Biochemist: The target is a pentapeptide repeat protein from Nitrospirota, possibly just one domain of it, with this sequence: MENTKPPAIGLRISNDPMYRLLREGCIKEFNVKRAGGEAVDLTRCDLRGLDLRGLETDGLDFSECYFRQADLRGIDFRNAKLEGASINAAKISGAYFPIELSASEIELSLLHGTRMRYQPKP

The starting nanobody, numbered sequentially rather than by an antibody scheme, is: EVQLVESGGGLVQPGGSLRLSCAASGGTYSTLAMGWFRQAPGKEREFVAAIYWRSGSTAYADSVKGRFTISADNSKNTAYLQMNSLKPEDTAVYYCAKRRPGNGLDWGQGTLVTVSS

Where does it sit?

Structural biologist: On a helical stretch from target Lys28 to Gly36, the loop that follows, and nearby loops carrying Glu56, Asp58, Asp76 and Arg78. Every structure and binding effect here is computed, not measured.

Biochemist: What happens with L32I in CDR1 and R99A in CDR3?

Structural biologist: The design outperforms the start in silico and becomes the best design so far. Binder Ile32 still packs against target Asp58 but leaves Asn79, while Ala99 removes a positive charge near target Arg34. Binder Gly102 loses its backbone hydrogen bonds to Arg34 and Gly59. Less repulsion plausibly helps, but the two mutations share the result.

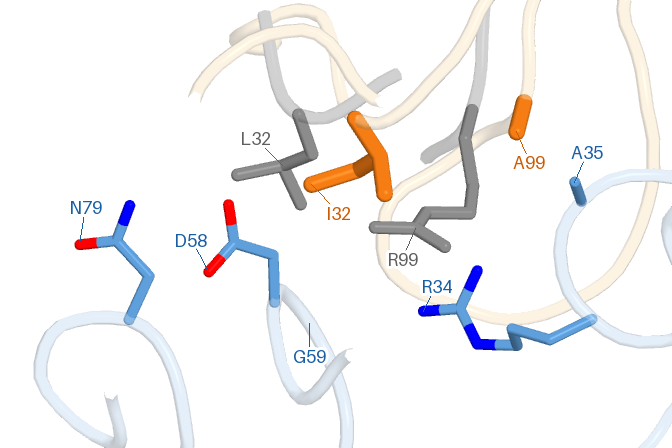
L32I and R99A near target Arg34, Ala35, Asp58 and Asn79, with old side chains gray, new ones orange and target residues blue. These views use one predicted model apiece and draw its polar contacts as dashes; the discussion ignores those that don't recur across predictions.

Biochemist: Building on that, I32K with R54D in CDR2?

Structural biologist: A large predicted loss, with no reliable pose. Binder Arg54 forms salt bridges with target Asp58 and Asp76, so aspartate would probably repel those partners. Lysine also replaces the packing of Ile32, and either mutation could contribute.

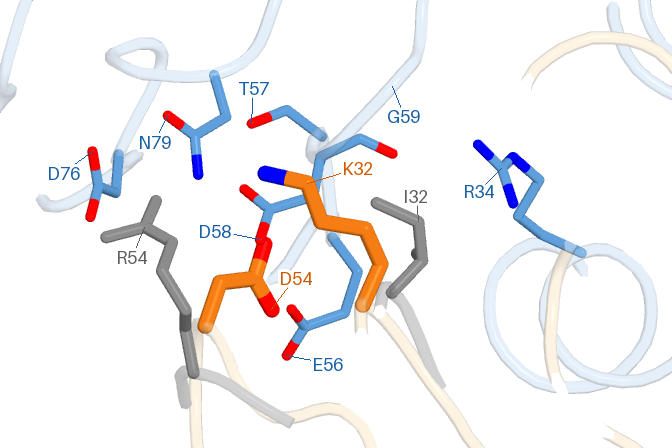
I32K and R54D laid onto the earlier pose, near target Glu56, Asp58 and Asp76.

Biochemist: And A33P in CDR1?

Structural biologist: Predicted binding is greatly reduced. Proline packs against target Ala35, which alanine only grazes, but binder Tyr52 loses its hydrogen bond to the Ala35 backbone. That seems little for such a drop; proline may also strain the binder's backbone.

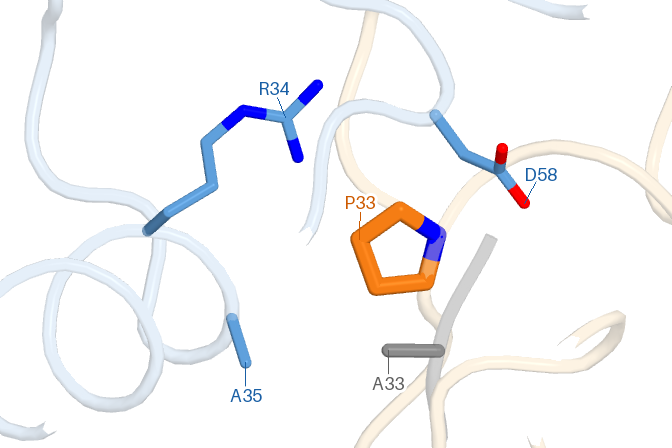
A33P beside target Arg34, Ala35 and Asp58.

Biochemist: What about Y52E and R54V, both in CDR2?

Structural biologist: This design underperforms badly in silico and has no dependable placement. Binder Tyr52 normally hydrogen-bonds to the backbone of target Asn31 and Ala35 and packs against them and Glu56. Glutamate trades that ring for a charge near Glu56, while valine cannot make the salt bridges of Arg54. Their effects cannot be separated.

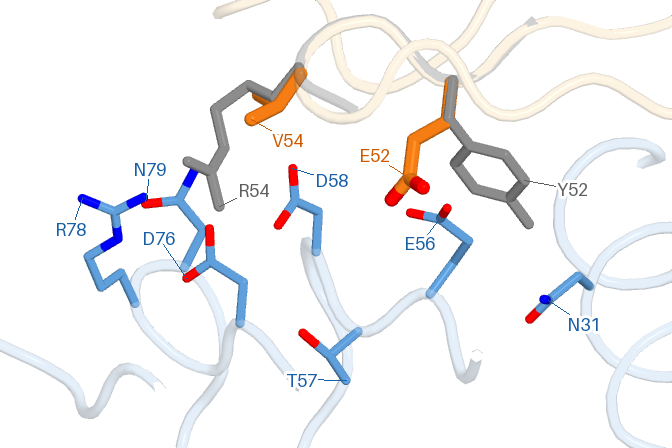
Y52E and R54V overlaid on the earlier pose, near target Asn31, Glu56, Asp58 and Asp76.

Biochemist: How does G102S in CDR3 fare?

Structural biologist: It is predicted to be neutral, so glycine stays. Either residue only brushes target Arg34. A backbone hydrogen bond appears between binder Gly104 and target Gly37, without evident benefit.

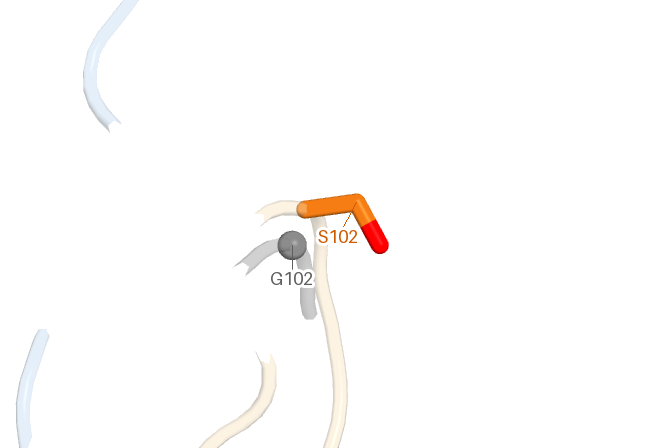
G102S, with no target residue close enough to be drawn.

Biochemist: And S55T with S57E in CDR2?

Structural biologist: The pair is predicted to be strongly deleterious, and the pose becomes uncertain. Both binder serines hydrogen-bond to target Glu56. Threonine adds a branch and glutamate a longer, charged arm, so crowding is possible, but I cannot say which mutation matters.

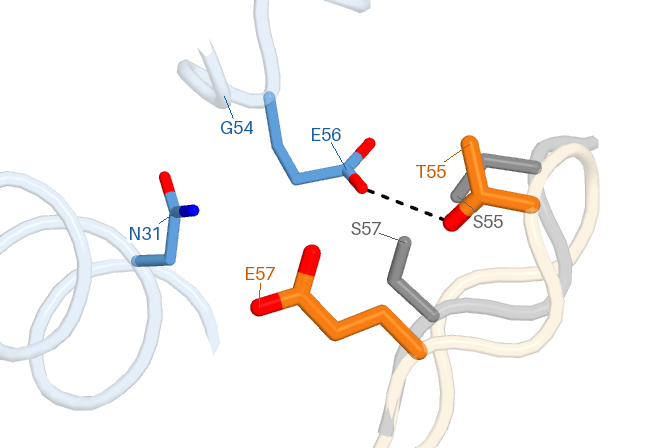
S55T and S57E near target Asn31, Gly54 and Glu56.

Biochemist: What does I32N with Y52D do?

Structural biologist: Predicted binding is sharply reduced, with no trustworthy pose. Small polar residues replace binder Ile32, which rests on target Asp58, and Tyr52, which spans Asn31, Ala35 and Glu56. Lost packing is a likely cause, though neither mutation is isolated.

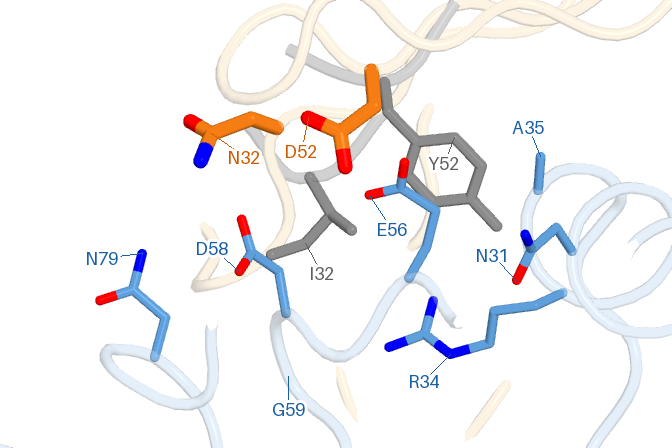
I32N and Y52D superimposed on the earlier pose, near target Asn31, Ala35, Glu56 and Asp58.

Biochemist: What about L105A in CDR3?

Structural biologist: A predicted gain, and it is carried forward. Leucine packs against target Gly36 and Gly37, whereas alanine hardly reaches them. Binder Ala99 now packs on target Ala35 and Gly104 bonds to the Gly37 backbone, although binder Ala59 slips off Val32. Less bulk may let CDR3 settle closer.

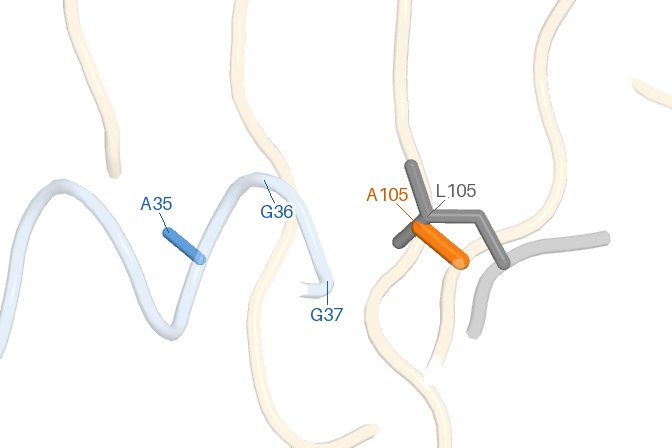
L105A beside target Ala35, Gly36 and Gly37.

Biochemist: And A59F in CDR2?

Structural biologist: Predicted binding is improved, making this the best design so far. Alanine scarcely meets target Val32, but phenylalanine packs against Lys28, Asn31 and Val32. The ring presumably covers helix surface that a methyl group cannot reach.

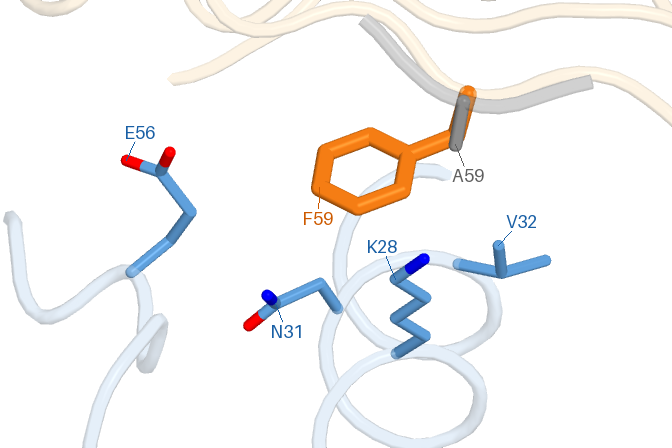
A59F near target Lys28, Asn31, Val32 and Glu56.

Biochemist: With that in place, what does the reversal A105L do?

Structural biologist: It underperforms in silico, so alanine stays. Leucine regains its packing on target Gly36 and Gly37, but binder Asn103 loses its hydrogen bond to the Val40 backbone. Both directions suggest that bulk here hinders the loop's fit.

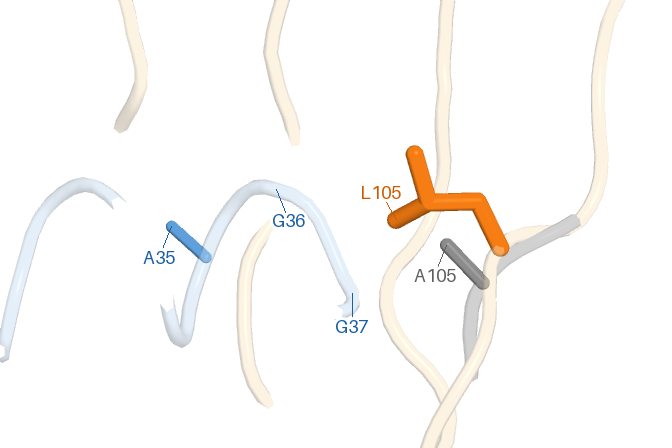
A105L next to target Ala35, Gly36 and Gly37.

Biochemist: And F59Y?

Structural biologist: Predicted binding is unchanged, and phenylalanine is retained. Tyrosine adds hydrogen bonds to target Asn31 and Glu56 and still packs on Asn31 and Val32, but leaves Lys28. The shared aromatic ring appears to be what counts.

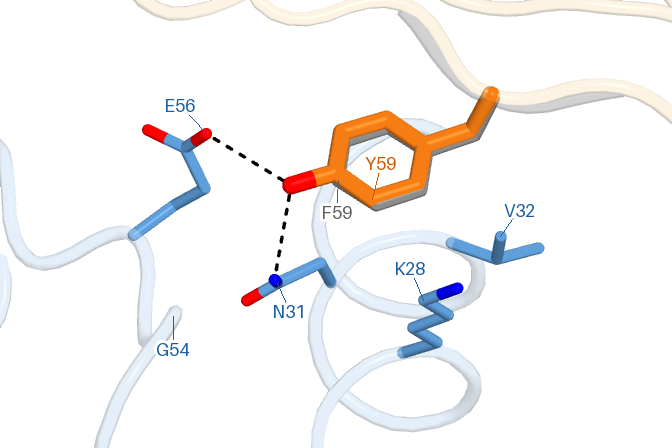
F59Y near target Lys28, Asn31, Val32 and Glu56.

Biochemist: How about S55W?

Structural biologist: That is predicted to be deleterious. Tryptophan packs against target Asp76 and hydrogen-bonds to it, but gives up the serine's bond to Glu56. A small hydroxyl side chain seems to suit this spot better.

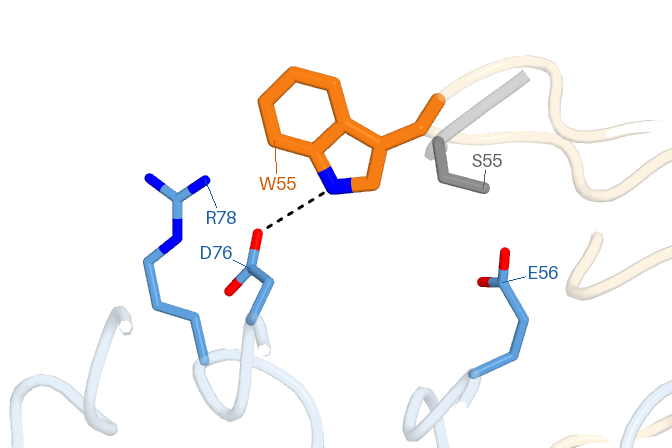
S55W near target Glu56, Asp76 and Arg78.

Biochemist: What comes of G102D?

Structural biologist: No predicted gain or loss, so it is not adopted. Binder Gly102 only skims target Arg34 and Gly59, and aspartate finds no lasting partner. Its charge probably faces solvent.

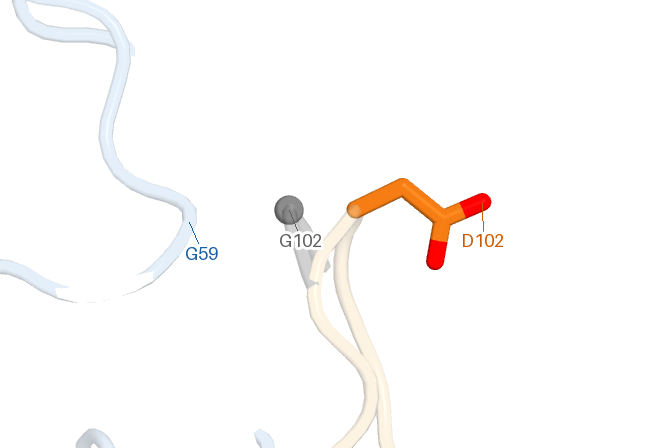
G102D near target Gly59.

Biochemist: And A50W in CDR2 together with G102W?

Structural biologist: The predicted loss is large, and the pose shifts. Binder Trp50 packs on target Ala35, which Ala50 only grazes, while Trp102 merely brushes Glu38, Val40 and Gly59. Binder Phe37 gains contact with Ala35, but Ala33 and Tyr52 lose theirs. Trp50 may wedge them away, though Trp102 could contribute.

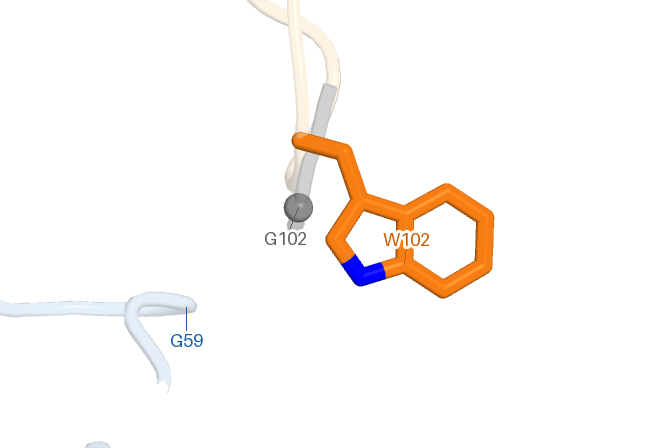
G102W, one of the two mutations, near target Gly59.

Biochemist: What about S57D?

Structural biologist: It is predicted to be neutral, and serine stays. Aspartate loses the hydrogen bond to target Glu56 and sets a like charge beside it, yet both it and binder Phe59 now pack against Glu56. That may compensate. Negative charge at 57 alone therefore seems not to explain the S55T and S57E result.

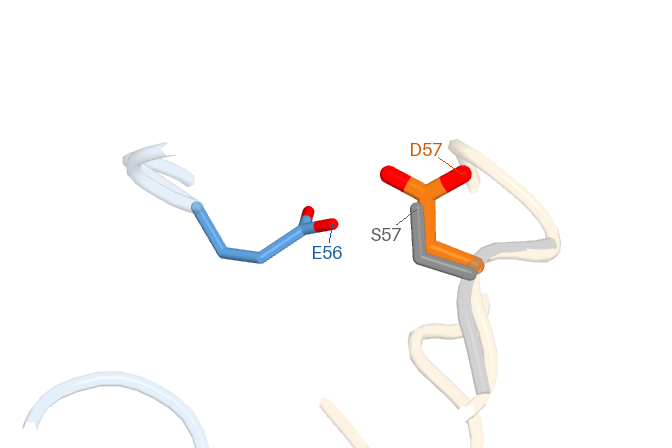
S57D beside target Glu56.

Biochemist: And going back with I32L?

Structural biologist: The design performs about equally in silico, so isoleucine remains. Leucine packs on target Arg34 as well as Asp58, while binder Tyr52 loses its bond to the Ala35 backbone, apparently an affordable loss. This hints that R99A drove the initial gain, although the background now differs.

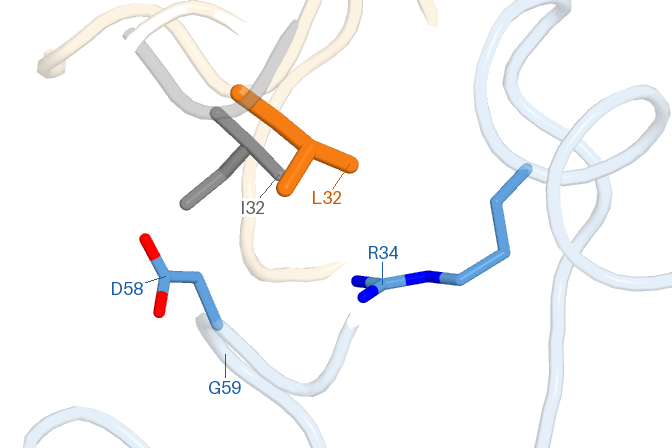
I32L near target Arg34, Asp58 and Gly59.

Biochemist: How does G102T do?

Structural biologist: Predicted binding is essentially unchanged, and glycine is kept. Threonine makes only glancing contact with target Glu38, Val40 and Gly59, consistent with a position at the rim of the interface.

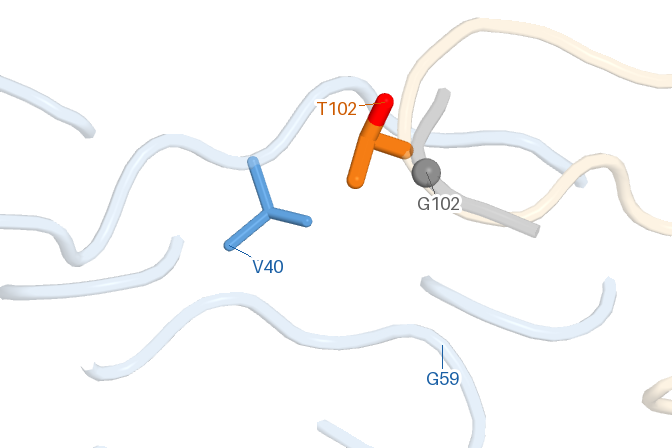
G102T near target Val40 and Gly59.

Biochemist: And A99E?

Structural biologist: Predicted binding is reduced. Glutamate forms a salt bridge with target Arg34 but gives up alanine's packing on Ala35. Binder Tyr52 gains contact with Arg34 yet loses its bond to the Ala35 backbone, and Asn103 loses its bond to Val40. A longer side chain seems to disturb the fit more than the charge pair repays.

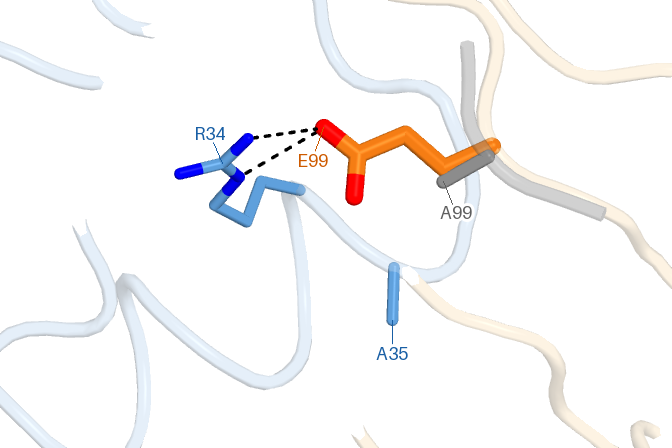
A99E beside target Arg34 and Ala35.

Biochemist: Which design is best overall?

Structural biologist: The one carrying L32I, A59F, R99A and L105A. It far outperforms the start in silico, with a confidently predicted interface. Its sequence is: EVQLVESGGGLVQPGGSLRLSCAASGGTYSTIAMGWFRQAPGKEREFVAAIYWRSGSTFYADSVKGRFTISADNSKNTAYLQMNSLKPEDTAVYYCAKARPGNGADWGQGTLVTVSS

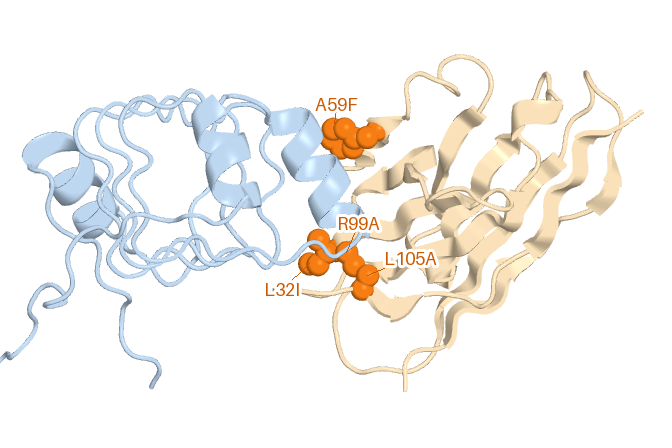
The whole final complex, with the target pale blue, the binder pale orange and side chains that differ from the start as orange spheres.

Biochemist: So what does this target want from a binder?

Structural biologist: The predictions favor an aromatic ring at binder position 59 against the target helix, and alanine at 99 and 105, where CDR3 approaches target Ala35 to Gly37. Isoleucine or leucine at 32 suits Asp58. They also favor keeping Tyr52 across Asn31 and Ala35, and Arg54 against Asp58 and Asp76, although those two change only in paired mutations. Ser55 and Ser57 hydrogen-bond to Glu56, with aspartate tolerated at 57, and Asn103 and Gly104 hold the target's loop backbone. Position 102 accepts small polar residues without benefit.

The predictions disfavor proline at 33, tryptophan at 55, leucine at 105, long charged side chains at 99 and, less certainly, bulk at 50 or acids at 52 and 54. A new contact appears to help only when the surrounding fit survives.